The target is a YlxM family DNA-binding protein from Galactobacillus timonensis, possibly a single domain of it.

Target sequence: MMLDKITANALLDYYGNLLTERQRTLCRYYFEEDLSYQEIAENEGISRTAVYDTISVSRTQLENYESVLHLYGNAQRRNALYEALDNATTDPAVKNIVNQLRKIETEGE

Starting nanobody (VHH), numbered sequentially along the chain: DVQLVESGGGLVQPGGSLRLSCAASESILSLKFIAWYRQGPGEQRELVAVITSRGRTAYADSVKGRFTISRDNAKNMVYLLMSNLRPEDTAVYYCNRDTGGPWGQGTQVTVSS

The predicted pose of the binder on its target:
Amino acid sequence: MMLDKITANALLDYYGNLLTERQRTLCRYYFEEDLSYQEIAENEGISRTAVYDTISVSRTQLENYESVLHLYGNAQRRNALYEALDNATTDPAVKNIVNQLRKIETEGE
Amino acid sequence: DVQLVESGGGLVQPGGSLRLSCAASESILSLKFIAWYRQGPGEQRELVAVITSRGRTAYADSVKGRFTISRDNAKNMVYLLMSNLRPEDTAVYYCNRDTGGPWGQGTQVTVSS
């Protein structure tokens, strides 16, 4: 559960605005704030089944966006390479370039 | 913050083409994606197309093969080329960035038979 929520939160950070506002709201309650389906249903005035269905569709959409757009997976791959470069060098000029690359990864977050 | 303004909408016959523009107030290089959405009469706003900073694209099934999203980083523009337009493409079209934000006024596309 917690590992799934870590990945889901990362996908929401990348793709959340491609979801409807309803989907985004319910997914944040569930994956980010760790509310149960019943608590979300009560908060939103809808059925528990509607909450479950919305979150399920949203999860599938997020996974599909990642399978085509690769924003999350490619960021993970780049960060691994930055770490490898940082470990492979003692040259301050190269370390500075790696730091600049890391800054680019977090811009607009 | 980056502001996005839609333009290029109009009245077009079925089968026609139209190119929408999304003009950004600042550089679009740092935006992870920009997307086009549309909202038809009495309908919810739906995703149409998305383009990432590295040029990857995705499309709603209803427009695949007919619409093309593209970007011009030097001009801070994102475009939606709409081809083979159908009456069901009639909607107000909006662009928005990866982090969201206030929706613009949009640009009306009307496909009239």
């Amino acid at each position: 559960m917690m590992l799934d929520k870590i990945t889901a939160n990362a996908l929401l950070d990348y793709y959340g605005n491609l979801l409807t506002e309803r989907q985004r709201t319910l997914c944040r309650y569930y994956f980010e704030e760790d509310l149960s389906y019943q608590e979300i249903a009560e908060n939103e005035g809808i059925s528990r089944t509607a909450v479950y269905d919305t979150i399920s569709v949203s999860r599938t959409q997020l996974e599909n966006y990642e399978s085509v757009l690769h924003l999350y997976g490619n960021a993970q791959r780049r960060n691994a390479l930055y770490e490898a470069l940082d470990n492979a060098t003692t040259d301050p000029a190269v370390k500075n370039i790696v730091n600049q690359l890391r800054k680019i990864e977090t811009e607009g977050e | 913050d980056v502001q996005l303004v839609e333009s290029g909408g109009g009245l077009v016959q079925p089968g026609g083409s139209l190119r929408l523009s999304c003009a950004a107030s600042e550089s679009i290089l740092s935006l992870k994606f920009i997307a086009w959405y549309r909202q038809g009469p009495g309908e919810q706003r739906e995703l149409v197309a998305v383009i990432t900073s590295r040029g990857r694209t995705a499309y709603a099934d209803s427009v695949k093969g007919r619409f093309t999203i593209s970007r011009d980083n030097a001009k801070n523009m994102v475009y939606l080329l709409m081809s083979n337009l159908r009456p069901e493409d009639t909607a107000v079209y909006y662009c928005n960035r990866d982090t969201g934000g206030p929706w613009g006024q949009g640009t009306q596309v009307t496909v009239s038979s």

All structures and binding effects described here are computed, not measured.

The first round makes the substitution D98E in the binder's CDR3. The variant is predicted to bind less strongly than the starting design. D98 forms a backbone hydrogen bond with the target's N17, whereas with E98 the binder cannot be placed reliably. Glutamate keeps the charge and adds a methylene group, so side-chain length may matter even where the contact uses the backbone.

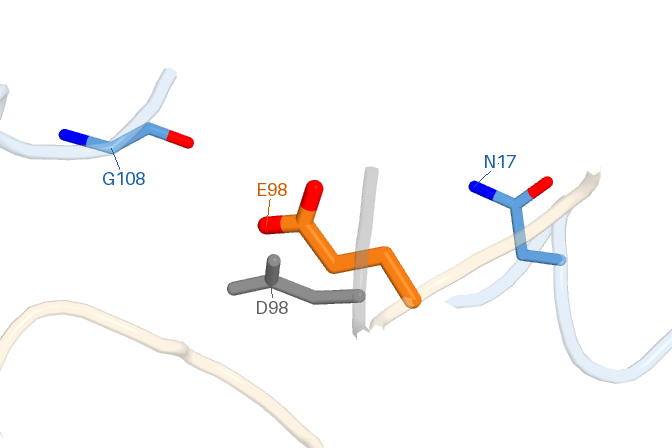
D98E overlaid on the earlier pose near target N17 and G108, with the old side chain in gray, the new one in orange and target residues in blue. Each close-up shows one of several predicted models, with close polar atoms joined by dashes; the discussion ignores those that don't recur across predictions.

Round two tries G100Y, also in CDR3. Modeling suggests that the binder loses affinity. G100 only grazes the target's N17, and the tyrosine variant has no dependable binding arrangement. A large ring may crowd this spot, or the loop may need the backbone freedom of glycine.

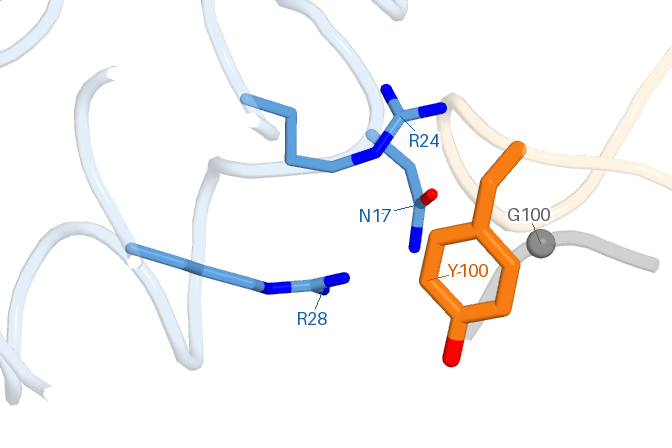
G100Y overlaid on the earlier pose, with target N17, R24 and R28.

Round three returns to binder position 98 with D98Y. The predicted effect on binding is unfavorable. Aspartate's backbone hydrogen bond with target N17 gives way to an uncertain complex. Both a longer acid and a neutral aromatic fare worse here, which suggests that the compact aspartate suits the local shape of the loop.

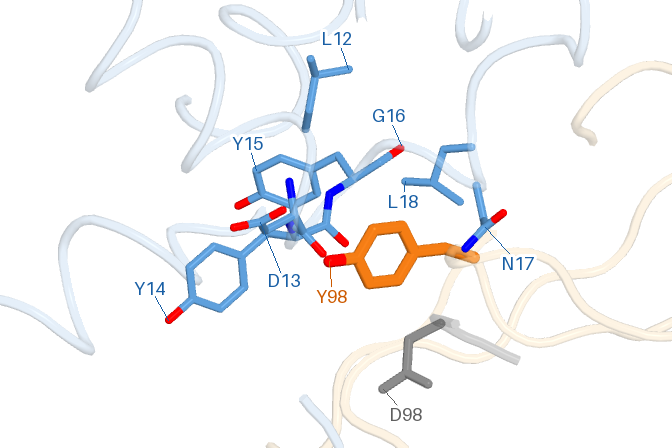
D98Y overlaid on the earlier pose, beside target residues L12 through L18.

Round four pairs R54K in CDR2 with T99S in CDR3. This variant is expected to bind more weakly. The binder's R54 has no lasting contact with the target, while T99 makes a backbone hydrogen bond with target N17. Both substitutions are conservative, keeping a positive charge and a hydroxyl respectively, yet the modeled placement becomes unreliable. Neither can be singled out as the cause.

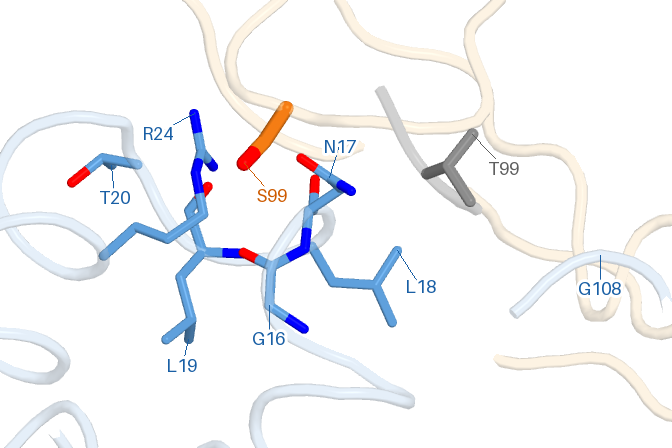
T99S overlaid on the earlier pose, with target residues including N17, L18 and R24.

Round five combines F33Y in CDR1 with G100S in CDR3. Modeling points to a loss of affinity. Beforehand, the binder's F33 rests against target L18 and G100 brushes target N17; afterward, no clear binding mode emerges. A hydroxyl beside leucine could be costly to bury, and serine could restrict the loop, but the pairing leaves both ideas untested.

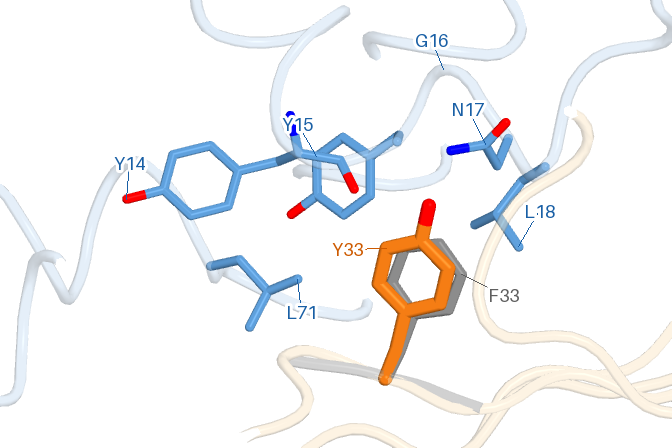
F33Y overlaid on the earlier pose, among target residues including Y14, Y15, L18 and L71.

Round six makes A58S in CDR2. Its computed effect on binding is about neutral, and the binder keeps alanine. A58 lightly touches the target's V68 and L69, and S58 extends that faint contact to N64 and Y65. Serine apparently fits, but is too small and polar to gain much from this largely hydrophobic stretch of helix.

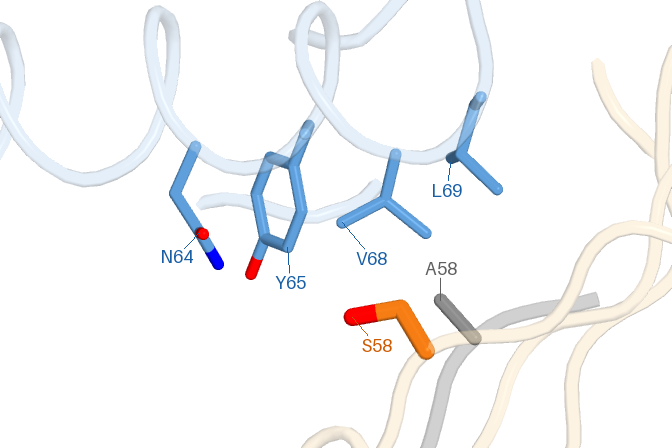
A58S beside target N64, Y65, V68 and L69.

Round seven tests A58R at the same site. The variant is predicted to bind less strongly. Alanine's light contact with target V68 and L69 is replaced by a complex too uncertain to interpret. A long, charged side chain is plausibly a poor match for these nonpolar residues, which cannot compensate it for lost contact with water.

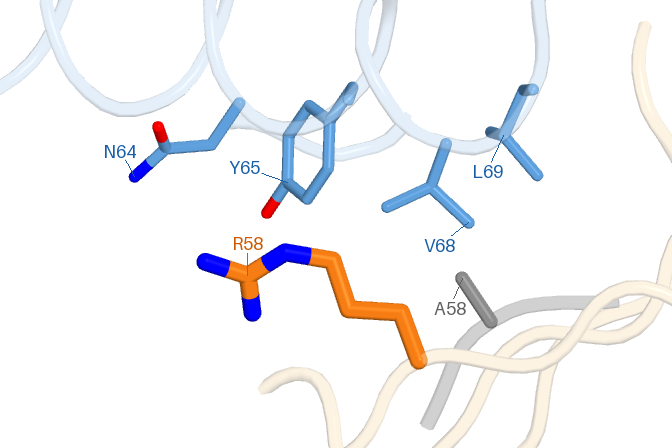
A58R with target N64, Y65, V68 and L69.

Round eight introduces S53V in CDR2. Modeling suggests that the binder gains affinity, and this becomes the best design so far. Neither serine nor valine holds a consistent contact with the target, so contacts do not explain the gain. The branched valine might influence how the loop sits. V53 is carried forward.

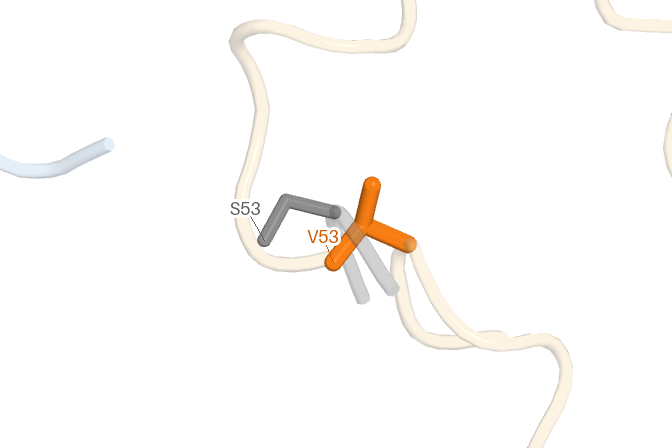
S53V, with no target residue near enough to be drawn.

Round nine adds S30A and K32P, both in CDR1. The predicted effect is strongly unfavorable compared with the S53V design. The binder's S30 has no regular partner, but K32 lies against target Y14, and the double variant cannot be positioned with confidence. Proline removes lysine's long aliphatic chain and constrains the backbone, making it the likelier cause, although it is not tested alone.

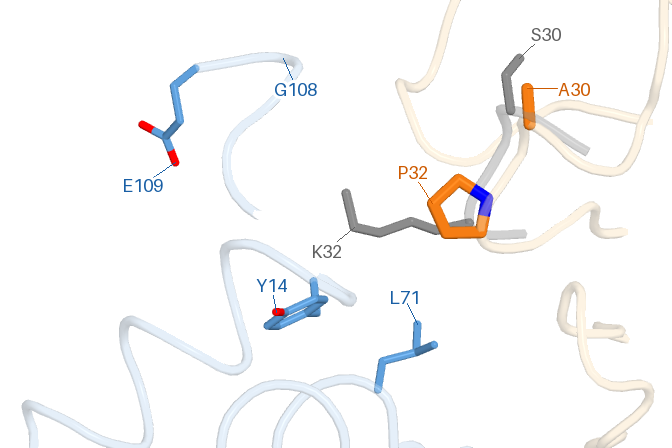
K32P and S30A, with target Y14, L71, G108 and E109.

Round ten combines A35I in CDR1 with G100S in CDR3. The variant is expected to bind less strongly. A35 and G100 sit at the fringes of target L18 and N17, respectively. The variant docks differently, with I35 against target I6 and S100 both packing and hydrogen bonding with target N79. Enlarging these small residues may disturb the original fit, and the new contacts apparently do not compensate.

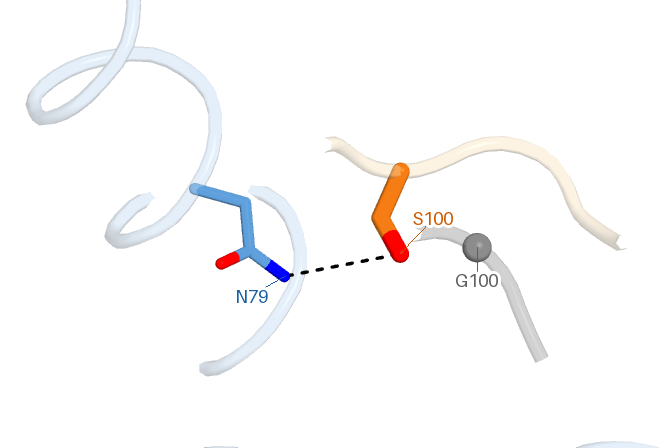
G100S beside target N79, with the old binder overlaid on the new pose.

Round eleven makes F33A alone in CDR1. Modeling suggests a large loss of affinity. Phenylalanine covers the target's L18, while alanine leaves only a methyl group and the complex is no longer well defined. Together with the earlier variant containing tyrosine, this suggests that the position is well served by a large, wholly nonpolar ring.

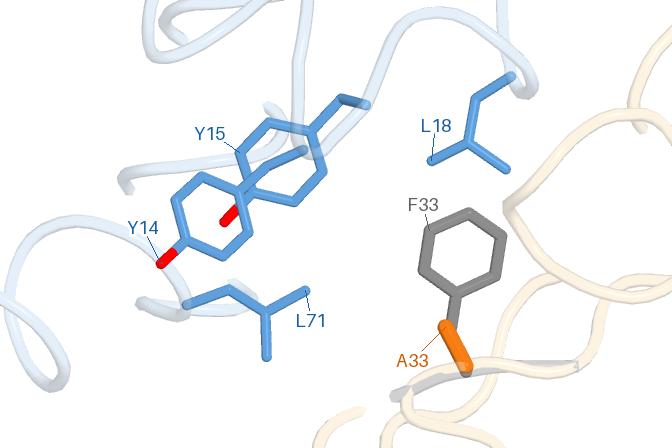
F33A overlaid on the earlier pose, with target Y14, Y15, L18 and L71.

Round twelve tries I34V, the next residue in CDR1. The expected effect on binding is roughly neutral, and I34 stays. Neither side chain engages the target consistently. Valine retains isoleucine's branching and hydrophobic character, so the loss of one carbon away from the contact surface seems to be tolerated.

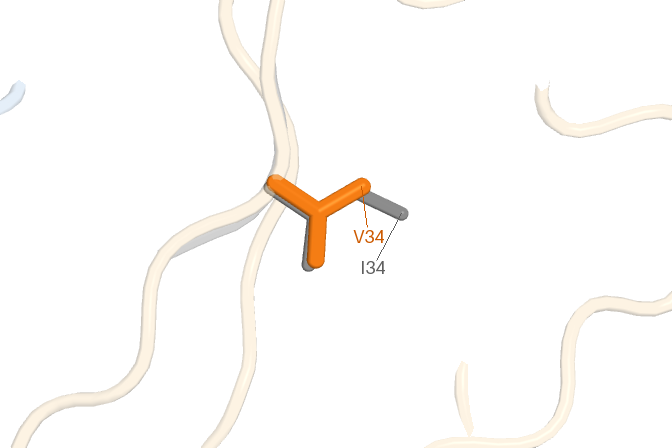
I34V, with no target residue within drawing range.

Round thirteen makes A58L in CDR2. The variant is predicted to bind more strongly and becomes the best design so far, carrying V53 and L58. In the S53V design, A58 packs against target L69, whereas L58 reaches Y65 and V68 as well. Leucine seems to supply what serine and arginine do not: enough nonpolar surface to cover this patch of helix without bringing a charge.

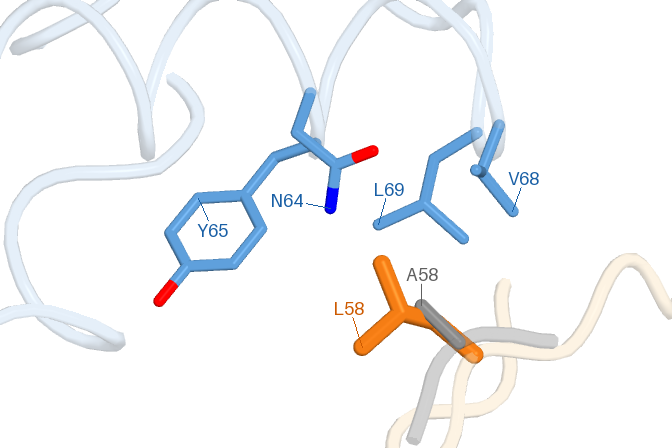
A58L alongside target N64, Y65, V68 and L69.

Round fourteen tests V50E in CDR2. Modeling suggests that the binder loses much of its affinity. V50 nestles against target L18 and L69, bridging two segments far apart in sequence, and the glutamate variant finds no convincing placement. Burying a carboxylate between two leucines would strip away its water without offering a polar partner, a likely reason for the drop.

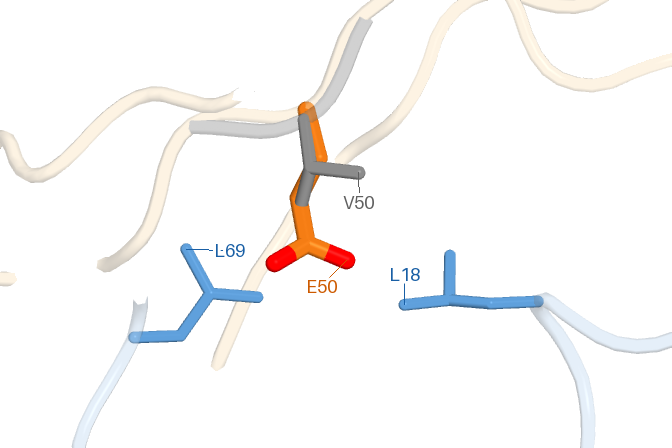
V50E overlaid on the earlier pose, with target L18 and L69.

Round fifteen pairs R54G with R56F in CDR2. The predicted effect is favorable, and both substitutions join the best design so far. In the preceding design, the binder's R54 lies near the target's similarly charged R78, while G54 has no persistent contact. F56 packs against target L69 and H70 as R56 does, and binder K32 gains contact with target L71. Relief of charge repulsion and better nonpolar packing are both plausible, but their shares cannot be separated.

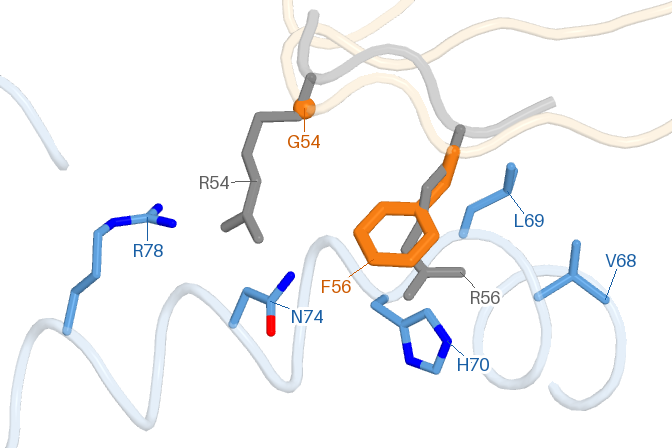
R56F and R54G, with target V68, L69, H70, N74 and R78.

Round sixteen combines L58K in CDR2 with D98T in CDR3. The variant is expected to bind far less strongly. L58 covers target Y65, V68 and L69, and D98 has its backbone hydrogen bond with target N17; with both replaced, the binder's position is unresolved. The result echoes the earlier setbacks with a positive charge at 58 and with replacements for D98, so either substitution could contribute.

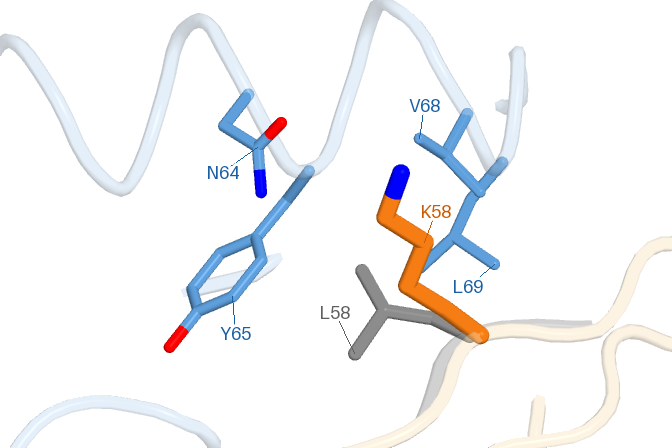
L58K overlaid on the earlier pose, with target N64, Y65, V68 and L69.

Round seventeen tries F56Y with T57G in CDR2. Modeling indicates reduced affinity. Y56 keeps phenylalanine's packing against target L69 and H70, and G57, like threonine, only skims target V68 and L69. These unchanged contacts do not account for the loss. The added hydroxyl or a more flexible backbone could be responsible.

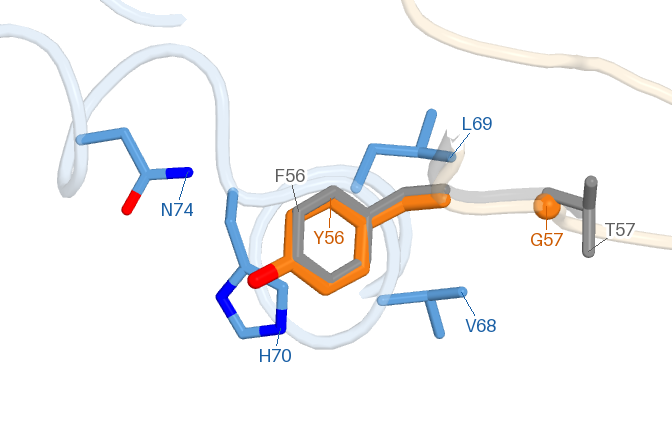
F56Y and T57G near target V68, L69, H70 and N74.

Round eighteen makes F56R in CDR2 and T99S in CDR3. The computed effect on binding is unfavorable. R56 retains the packing on target L69 and H70 and adds hydrogen bonds to H70 and the V68 backbone. S99 keeps a backbone link to target N17 and bonds to the N17 and L19 backbones and to R24. Binder F33 and D98 also gain packing on N17, and D98 forms a salt bridge with R24.

However, binder K32 loses target L71, and in the framework L47 loses target L18 while Y37 loses its hydrogen bond to the N17 backbone. The added polar contacts, which must compete with water, apparently fail to offset these losses. Both variants containing T99S fare worse, but neither isolates it.

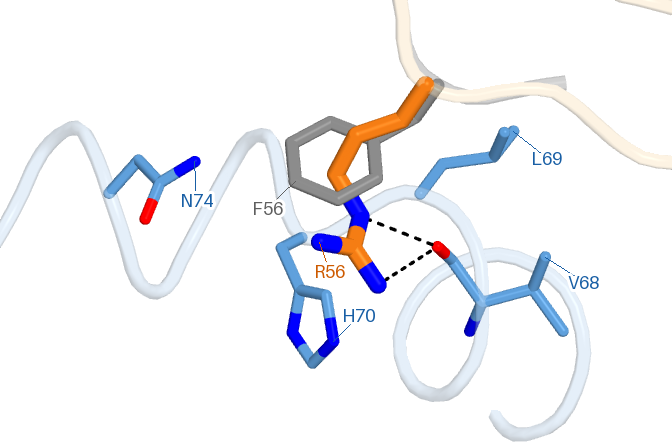
F56R with target V68, L69, H70 and N74.

Round nineteen tests L58I in CDR2. The variant is predicted to bind much less strongly. Isoleucine touches the same target residues as leucine, Y65, V68 and L69, but the binder's V50 loses its contact with L69. Branching closer to the backbone may shift how the binder seats against the helix, suggesting that shape matters here as well as hydrophobicity.

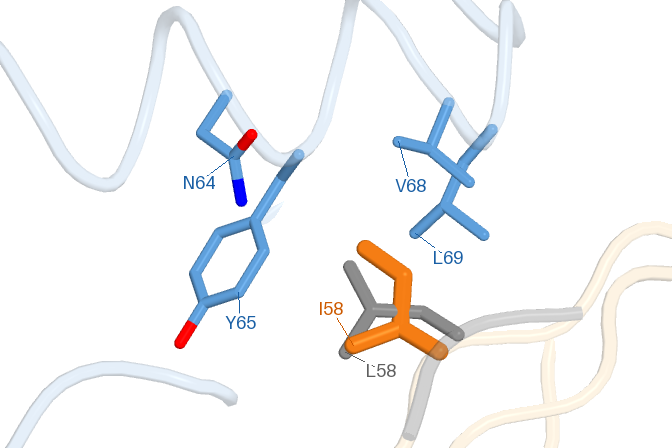
L58I beside target N64, Y65, V68 and L69.

The best design overall is the one from round fifteen, carrying S53V, R54G, R56F and A58L. It is predicted to bind far better than the starting nanobody, and its interface is modeled with confidence.

Final sequence: DVQLVESGGGLVQPGGSLRLSCAASESILSLKFIAWYRQGPGEQRELVAVITVGGFTLYADSVKGRFTISRDNAKNMVYLLMSNLRPEDTAVYYCNRDTGGPWGQGTQVTVSS

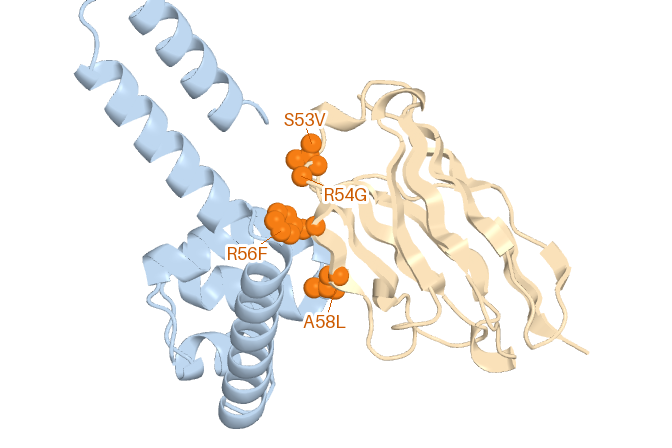
The whole final complex, with the target in pale blue, the binder in pale orange and the side chains that differ from the start as orange spheres.

For this target, the predictions favor close nonpolar packing around its L18 and L69. On the binder, F33 supplies a ring against target Y15 and L18, and V50 supplies a compact hydrophobic side chain between L18 and L69. Position 58 does best with leucine, covering target Y65, V68 and L69. Binder F56 against L69 and H70 is favored together with G54, which removes a positive charge near target R78. Three unchanged binder residues complete the packing: K32 on Y14 and L71, L47 on L18 and Y65, and T52 on L69 and L71. Binder V53 is also favored, despite having no consistent contact.

The polar anchor is the target's N17, held through backbone-mediated hydrogen bonds by binder Y37, D98 and T99. The predictions favor keeping these residues, along with glycine at binder position 100. They argue against charge at 50 or 58, isoleucine at 58, shrinking F33 and enlarging D98, and, less certainly, against proline at 32. Extra hydrogen bonds are not expected to help when they come at the cost of the established packing and the grip on N17.